Target, thioredoxin-dependent peroxiredoxin: MPDTLTETGQTAPDFTLPRDDGAPVTLSAQRPAPVVLYFYPKDDTSGCTKEAIAFSGLLAEFEAAGARVFGISKDSLAKHGKFRSKHELSVPLLSDEDGDVCERYGVWVEKSMYGKRFMGIERATVLIDGTGRIARIWRKVKVPGHAEEVLEAVRAL

Starting nanobody (VHH), numbered sequentially along the chain: EVQLVESGGGLVQPGGSLTLSCAASGFTIDGYNMAWYRQAPGKKRELVAGIDDDGSELYMDSVKGRFTISRDNAKNSVYLQMNSLRAEDTAVYYCATPDPSGPGATEKDEELLWGQGTLVTVSS

The two are predicted to dock like this:
């Protein structure tokens, strides 16, 4: 199978990924805290920058609700570090450059534009509850208002 | 009225660099795939680079590693950084997007809105 389907109610695939500003993160080690994973296409693009700033701006609110937030892309740790410094981001960023987490979450997809096919990350967010089950999935995310919507979903757990 | 307006073209020596800009008006580029095309004398217009609404970049093999597409939705603009220019890069460069005034303004690969183009000449 080219990927594992990720569905609400199922156990979220476990992983360990390197983090640009700390120790590697293992998903299962976060329990019983809820976890927000937001997958984004590429560091330092307009949409991805707005998304990272929005999650960083709400990070204290997520933590007050008991949740952990991680951004995931296929960029290297070095690129994550530059991205963080340039925009003073506080949200942790995880690198799937050498991993397969985006694939296993079904967000590494074939895209098409202008008659050409290419592989890329679909902007998506997965909310994982304190038991490690997927509580909600946002696909094809539009960035304005999104981080706020995710925070409300965390609070409703 | 929806428009794309390219700028930044000019005469440059081989090995040089240019930055092209494409300013959109009459619609916001947020949510649209944007592209640069070029047309050399006597040739068909060809795709050079594309950038989707999520920031994913696509490059034709002839420019990969030398050109970088970017977008700034706040300035309603798209850019093409062209480095290591060669004589074969000489062309009129056009910015493009799916036509926002068409029936499927968000539908990819339908009728395209084009700018007027900006001439890039790479010559000694």
């Amino acid at each position: 199978m080219p990927d594992t389907l990720t569905e609400t109610g199922q156990t979220a695939p476990d992983f360990t990924l390197p983090r640009d500003d700390g120790a590697p993160v293992t998903l299962s080690a976060q329990r019983p805290a809820p976890v927000v994973l937001y997958f984004y296409p590429k560091d330092d693009t307009s949409g991805c920058t707005k998304e990272a700033i929005a999650f960083s701006g709400l990070l204290a609110e997520f933590e007050a609700a008991g949740a952990r937030v991680f951004g995931i892309s296929k960029d290297s740790l070095a690129k994550h570090g530059k991205f963080r410094s340039k925009h003073e981001l506080s949200v942790p960023l995880l690198s799937d450059e050498d991993g397969d987490v985006c694939e296993r979450y079904g967000v590494w997809v074939e895209k098409s534009m202008y008659g050409k096919r290419f592989m890329g990350i679909e902007r998506a967010t997965v909310l994982i509850d304190g038991t490690g089950r997927i509580a909600r999935i946002w696909r094809k995310v539009k960035v304005p208002g999104h981080a706020e919507e995710v925070l409300e979903a965390v609070r409703a757990l | 009225e929806v428009q794309l307006v390219e700028s930044g073209g000019g005469l440059v020596q081989p090995g040089g660099s240019l930055t092209l800009s494409c300013a959109a008006s009459g619609f916001t580029i947020d949510g649209y795939n944007m592209a640069w095309y070029r047309q050399a004398p006597g040739k068909k217009r060809e795709l050079v680079a594309g950038i989707d609404d999520d920031g994913s970049e696509l490059y034709m093999d002839s420019v990969k590693g030398r050109f970088t597409i970017s977008r700034d939705n706040a300035k309603n603009s798209v850019y093409l950084q062209m480095n290591s220019l060669r004589a074969e890069d000489t062309a009129v460069y056009y910015c493009a997007t799916p036509d926002p005034s068409g029936p499927g303004a968000t539908e990819k690969d339908e009728e395209l809105l084009w700018g007027q183009g900006t001439l890039v000449t790479v010559s000694s």

Every structure and outcome here comes from a prediction model, and none is an experimental measurement.

Q: Pro98, in the binder's CDR3, only grazes the target's Tyr114. What does Pro98→Glu do?

A: Computed binding goes down, and the model no longer places the binder reliably. Proline's rigidity may help shape the loop even though it makes little contact. The starting design remains the parent sequence, on which the next step is built.

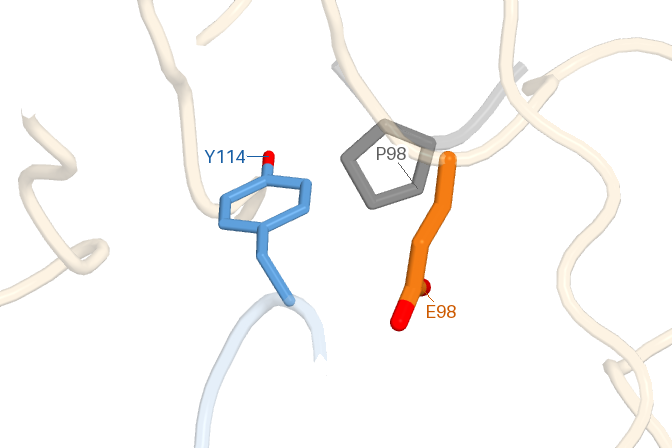
Pro98→Glu beside target Tyr114, with the old side chain in gray, the new one in orange and the target in blue. Throughout, dashed lines are the polar contacts of just the one model drawn; the description keeps to bonds found in a majority of the models.

Q: Glu57 in CDR2 rests against the target's Lys42 and forms a salt bridge with it. How does Glu57→Asn fare?

A: The variant is a poorer predicted binder and is set aside. No dependable complex emerges, perhaps because the shorter, uncharged asparagine cannot replace the charge pairing.

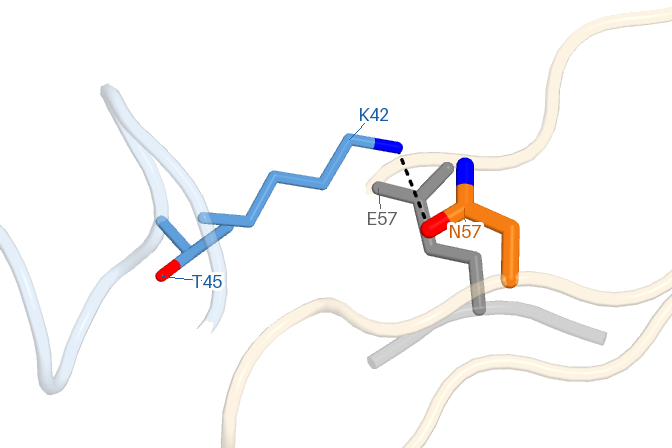
Glu57→Asn with target Lys42 and Thr45.

Q: Asp99 in CDR3 has no lasting contact with the target. What follows from Asp99→Asn?

A: The substitution is predicted to be beneficial and joins the parent sequence. It removes a negative charge with little change in shape, but Asn99 makes no stable contact either, so the contacts do not explain the gain.

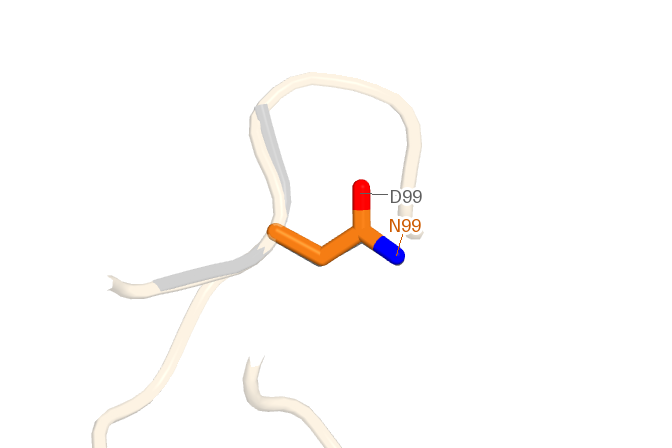
Asp99→Asn in superposed binders, with no target residue near enough to draw.

Q: In CDR2, Asp52 forms a salt bridge with the target's Lys111 and touches its Met113, while Glu57 pairs with its Lys42. What happens with Asp52→Ile and Glu57→Gln together?

A: Computed binding goes down sharply, and neither is kept. The model finds no trustworthy placement. Removing two acids that face lysines is a plausible cause, as is isoleucine's branched bulk, but this step cannot separate the two substitutions.

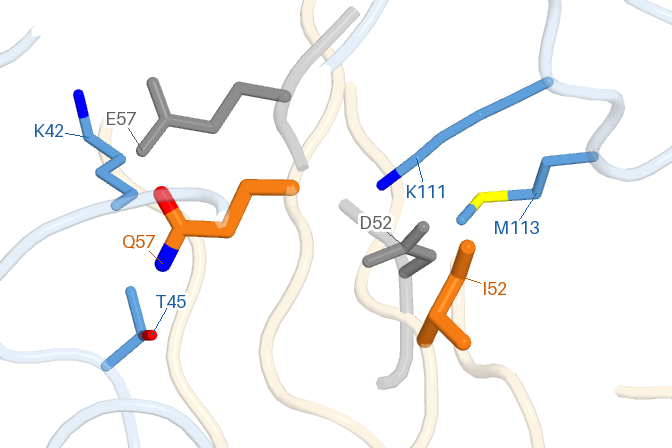
Asp52→Ile and Glu57→Gln with target Lys42, Thr45, Lys111 and Met113.

Q: Asp54 in CDR2 has a backbone hydrogen bond to target Thr45 and a salt bridge with target Arg123. Glu107 in CDR3 lies against target Met113 and Tyr114, hydrogen bonding to the latter's backbone. What is the effect of Asp54→Glu with Glu107→Asp?

A: The pair is predicted to be deleterious and is dropped. Glu54 keeps both interactions, touches target Pro41 and adds a salt bridge to target Lys111, while binder Met34 gains a backbone hydrogen bond to target Tyr114. Asp107, however, reaches only target Met113. Its shorter reach may outweigh the gains, though neither substitution is tested alone.

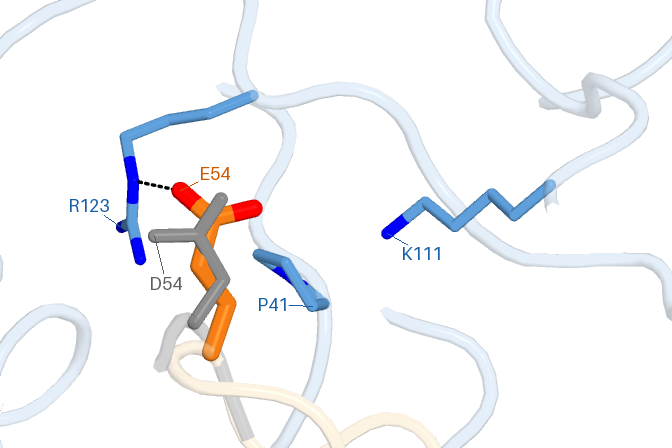
Asp54→Glu with target Pro41, Lys111 and Arg123.

Q: Met34 in CDR1 and Pro98 in CDR3 each just brush the target's Tyr114. How do Met34→Leu and Pro98→Met compare with the parent sequence?

A: This variant is less likely to bind, by the model, and is not retained. Leu34 makes a backbone hydrogen bond to that tyrosine and Met98 still only skims it, while the binder's Tyr37 loses contact with it. Either substitution might reshape the surface that holds the ring.

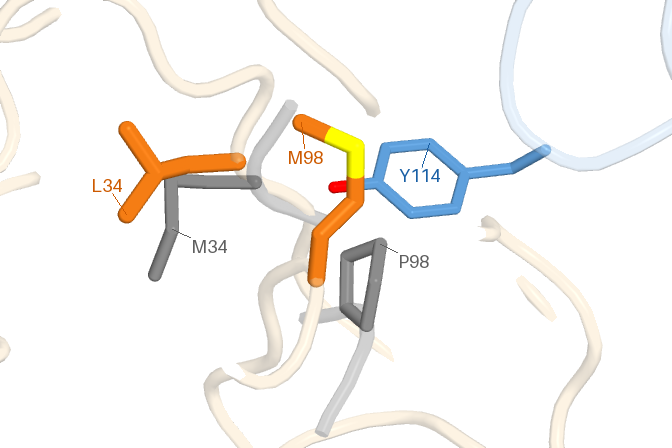
Met34→Leu and Pro98→Met around target Tyr114.

Q: Asp53 in CDR2 has no persistent target contact in the parent sequence. What does Asp53→Tyr bring?

A: It gives a much poorer predicted binder, so Asp53 stays. Tyr53 finds no regular partner. Binder Met34 gains a backbone hydrogen bond to target Tyr114, but binder Glu107 loses its hold on target Met113 and Tyr114. The harm may therefore be indirect, with added bulk or lost charge shifting how the loops sit.

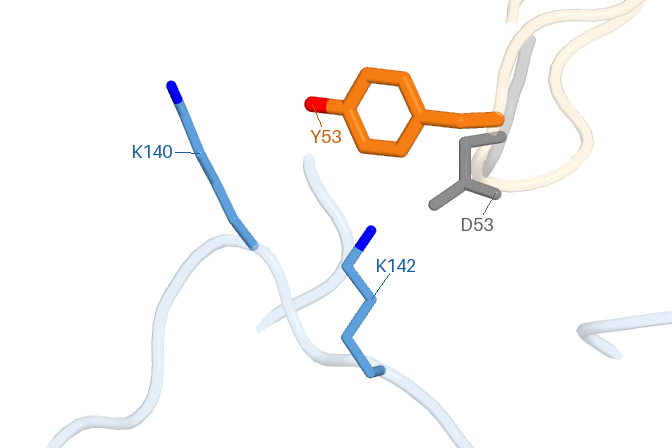
Asp53→Tyr in superposed binders, with target Lys140 and Lys142.

Q: Gly50 in CDR2 makes glancing contact with the target's Met113. What comes of Gly50→Leu?

A: The substitution is predicted to be severely damaging and is discarded. The model cannot settle on a bound arrangement. Glycine probably leaves room for the target's methionine, and leucine would fill that space.

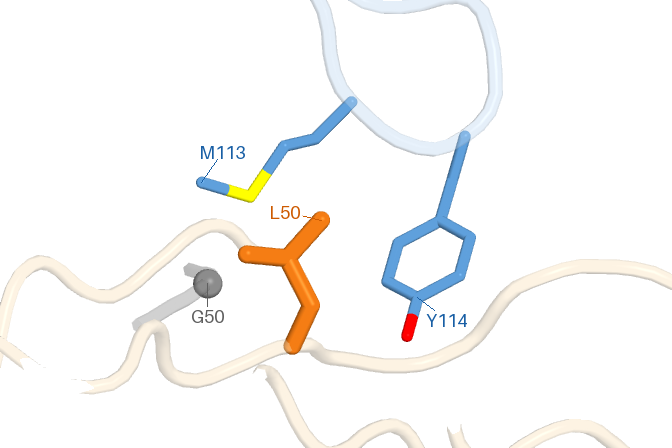
Gly50→Leu with target Met113 and Tyr114.

Q: Binder Asp54 bonds to target Thr45 through the backbone and pairs with target Arg123. How does Asp54→Gly turn out?

A: Computed binding goes down steeply, and the parent sequence stands. Gly54 keeps the backbone bond but has no salt bridge. Binder Glu107 again loses its contacts, while binder Met34 gains its backbone bond to target Tyr114. Both the missing charge and a more flexible CDR2 could contribute.

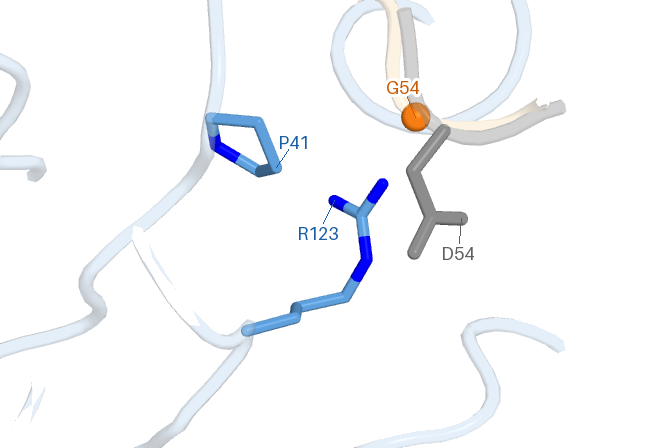
Asp54→Gly with target Pro41 and Arg123.

Q: Ala35 in CDR1 sits against the target's Tyr114. What does the model make of Ala35→Val?

A: The variant is far less likely to bind, by the model, and alanine is kept. No well-defined complex forms. The fit around the tyrosine ring is probably too close to admit two more methyl groups.

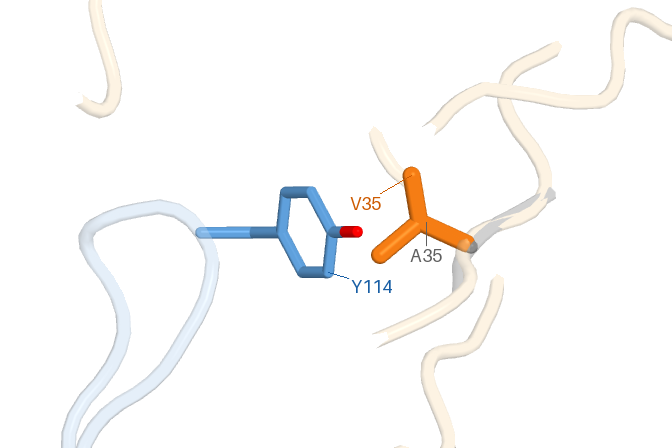
Ala35→Val laid onto the earlier pose, beside target Tyr114.

Q: Binder Asp52 pairs with target Lys111 and leans on target Met113. What is the result of Asp52→Phe?

A: It is predicted to be strongly deleterious and is not adopted. The binder's position becomes uncertain, as it does in the variant containing Ile52. A large hydrophobic side chain may crowd this site, although the lost charge cannot be ruled out from this step.

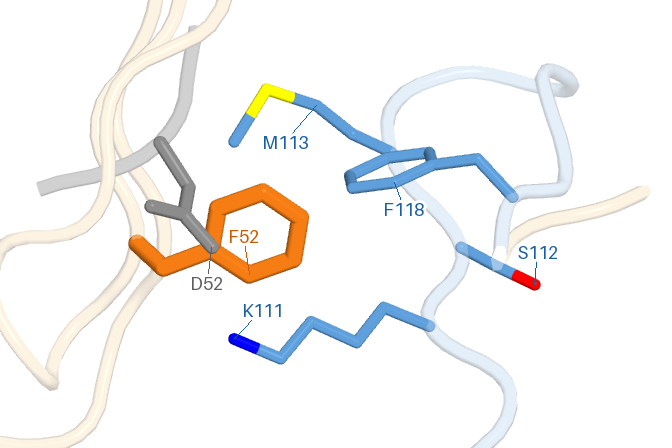
Asp52→Phe with target Lys111, Ser112, Met113 and Phe118.

Q: Asn33 in CDR1 touches target Met113 and Tyr114 and has a backbone hydrogen bond to the latter. How does Asn33→Arg perform?

A: This is a far poorer predicted binder, so asparagine remains. Arg33 preserves the local contacts, and binder Met34 gains its backbone bond. Elsewhere, binder Asp54 switches from target Arg123 to Lys111, binder Asp52 loses its bridge to that lysine, and binder Glu107 leaves target Met113. A long, positive side chain may disturb the arrangement of these acids.

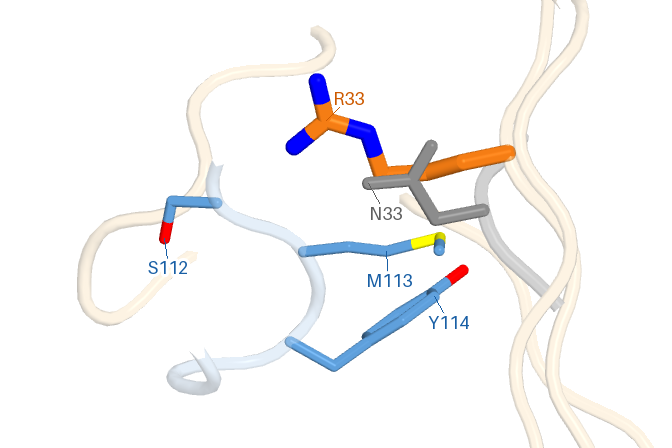
Asn33→Arg with target Ser112, Met113 and Tyr114.

Q: Ser56 in CDR2 hydrogen bonds to target Lys111 and touches target Phe118, while Gly102 in CDR3 has no consistent contact. What do Ser56→Tyr and Gly102→Ile do together?

A: Computed binding goes up, and both enter the parent sequence. Tyr56 nestles among the target's Pro41, Lys42, Lys111, Phe118 and Gly120, hydrogen bonding to the backbone of its Pro41 and Ile121. Binder Asp54 replaces Asp52 as the partner of target Lys111, and binder Glu57 lets go of target Lys42. Ile102 makes no lasting contact, so the tyrosine filling this pocket is the likelier explanation, but the step does not isolate it.

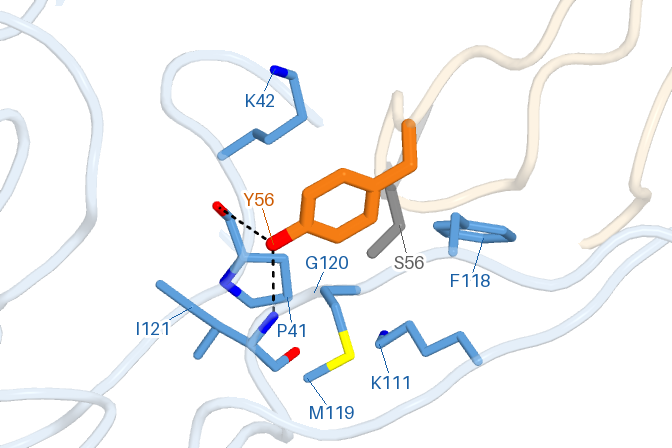
Ser56→Tyr with target Pro41, Lys42, Lys111, Phe118, Gly120 and Ile121.

Q: Binder Asp52 now touches target Met113 without forming a salt bridge. What happens with Asp52→Ser?

A: The substitution is predicted to be advantageous and is carried forward. Ser52 keeps the methionine contact, although binder Asp54 loses its bridge to target Arg123 and binder Tyr56 no longer touches target Lys111. A small, neutral side chain may suit this spot better than an unpaired acid, while avoiding the bulk of isoleucine or phenylalanine.

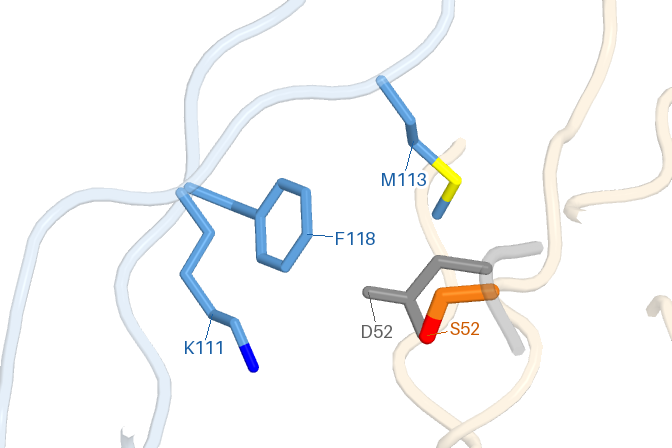
Asp52→Ser with target Lys111, Met113 and Phe118.

Q: Binder Tyr56 contacts the target's Pro41, Lys42, Phe118 and Gly120 and hydrogen bonds to the backbone of its Pro41 and Ile121. What is the effect of Tyr56→Phe?

A: The variant is much less likely to bind, by the model, and tyrosine stays. Phe56 still meets target Pro41, Phe118 and Gly120, but loses the lysine contact and both hydrogen bonds. Binder Asp54 regains its bridge to target Arg123 without making up the difference. Only a hydroxyl is removed, which suggests that its bonds to the target backbone anchor this region.

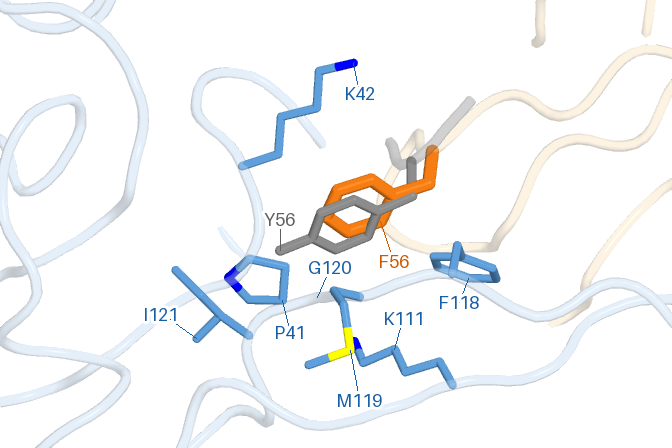
Tyr56→Phe with target Pro41, Lys42, Phe118, Gly120 and Ile121.

Q: Binder Asn33 still rests on target Met113 and Tyr114, with a backbone hydrogen bond to the tyrosine. How does Asn33→Tyr fare?

A: Computed binding goes down, and the parent sequence is unchanged. Tyr33 makes the same contacts, so they offer no explanation. Taken with Arg33, the result suggests that larger side chains fit less comfortably here.

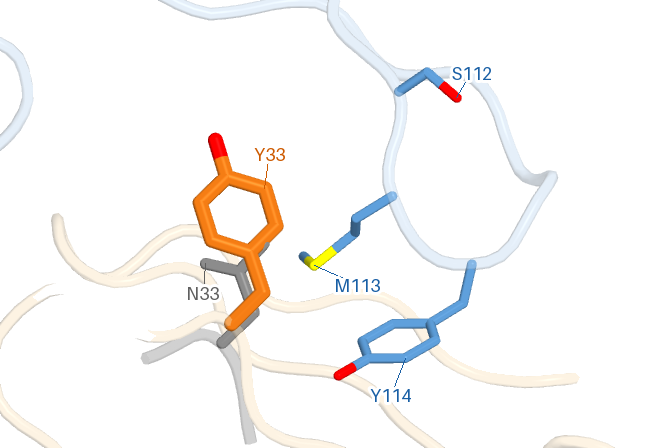
Asn33→Tyr with target Ser112, Met113 and Tyr114.

The best design overall carries Asp52→Ser, Ser56→Tyr, Asp99→Asn and Gly102→Ile. It is a far better predicted binder than the start, with a confidently modelled interface.

Its sequence: EVQLVESGGGLVQPGGSLTLSCAASGFTIDGYNMAWYRQAPGKKRELVAGISDDGYELYMDSVKGRFTISRDNAKNSVYLQMNSLRAEDTAVYYCATPNPSIPGATEKDEELLWGQGTLVTVSS

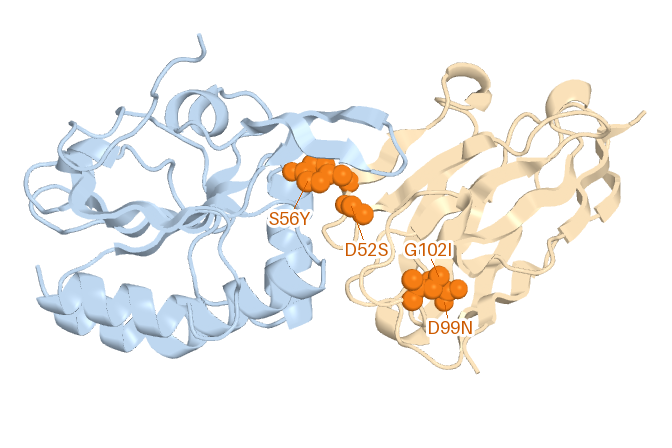
The final complex, with the target in pale blue, the binder in pale orange and the side chains that differ from the start as orange spheres.

The predictions favor a binder that fits closely around the target's Met113 and Tyr114. Binder Asn33, Ala35, Tyr37, Leu47 and Glu107 surround the tyrosine, while Asn33, Ser52, Leu58 and Glu107 meet the methionine. Compact side chains appear to suit this area: asparagine at binder position 33, alanine at 35, glycine at 50 and, with Tyr56 present, serine at 52. At 107, glutamate has the length to reach the target backbone.

They also favor tyrosine at binder position 56, with its ring against target Phe118 and its hydroxyl bonded to the backbone of target Pro41 and Ile121. Binder acids complete the interface, Asp54 pairing with target Lys111 and Asp30, which is never varied, with target Lys50. Asparagine is preferred to aspartate at binder position 99, for no evident reason.

By the model, the things to avoid in the binder are added bulk at 33, 35, 50, 52 and 53, glycine at 54, loss of the hydroxyl at 56 and probably replacement of Pro98.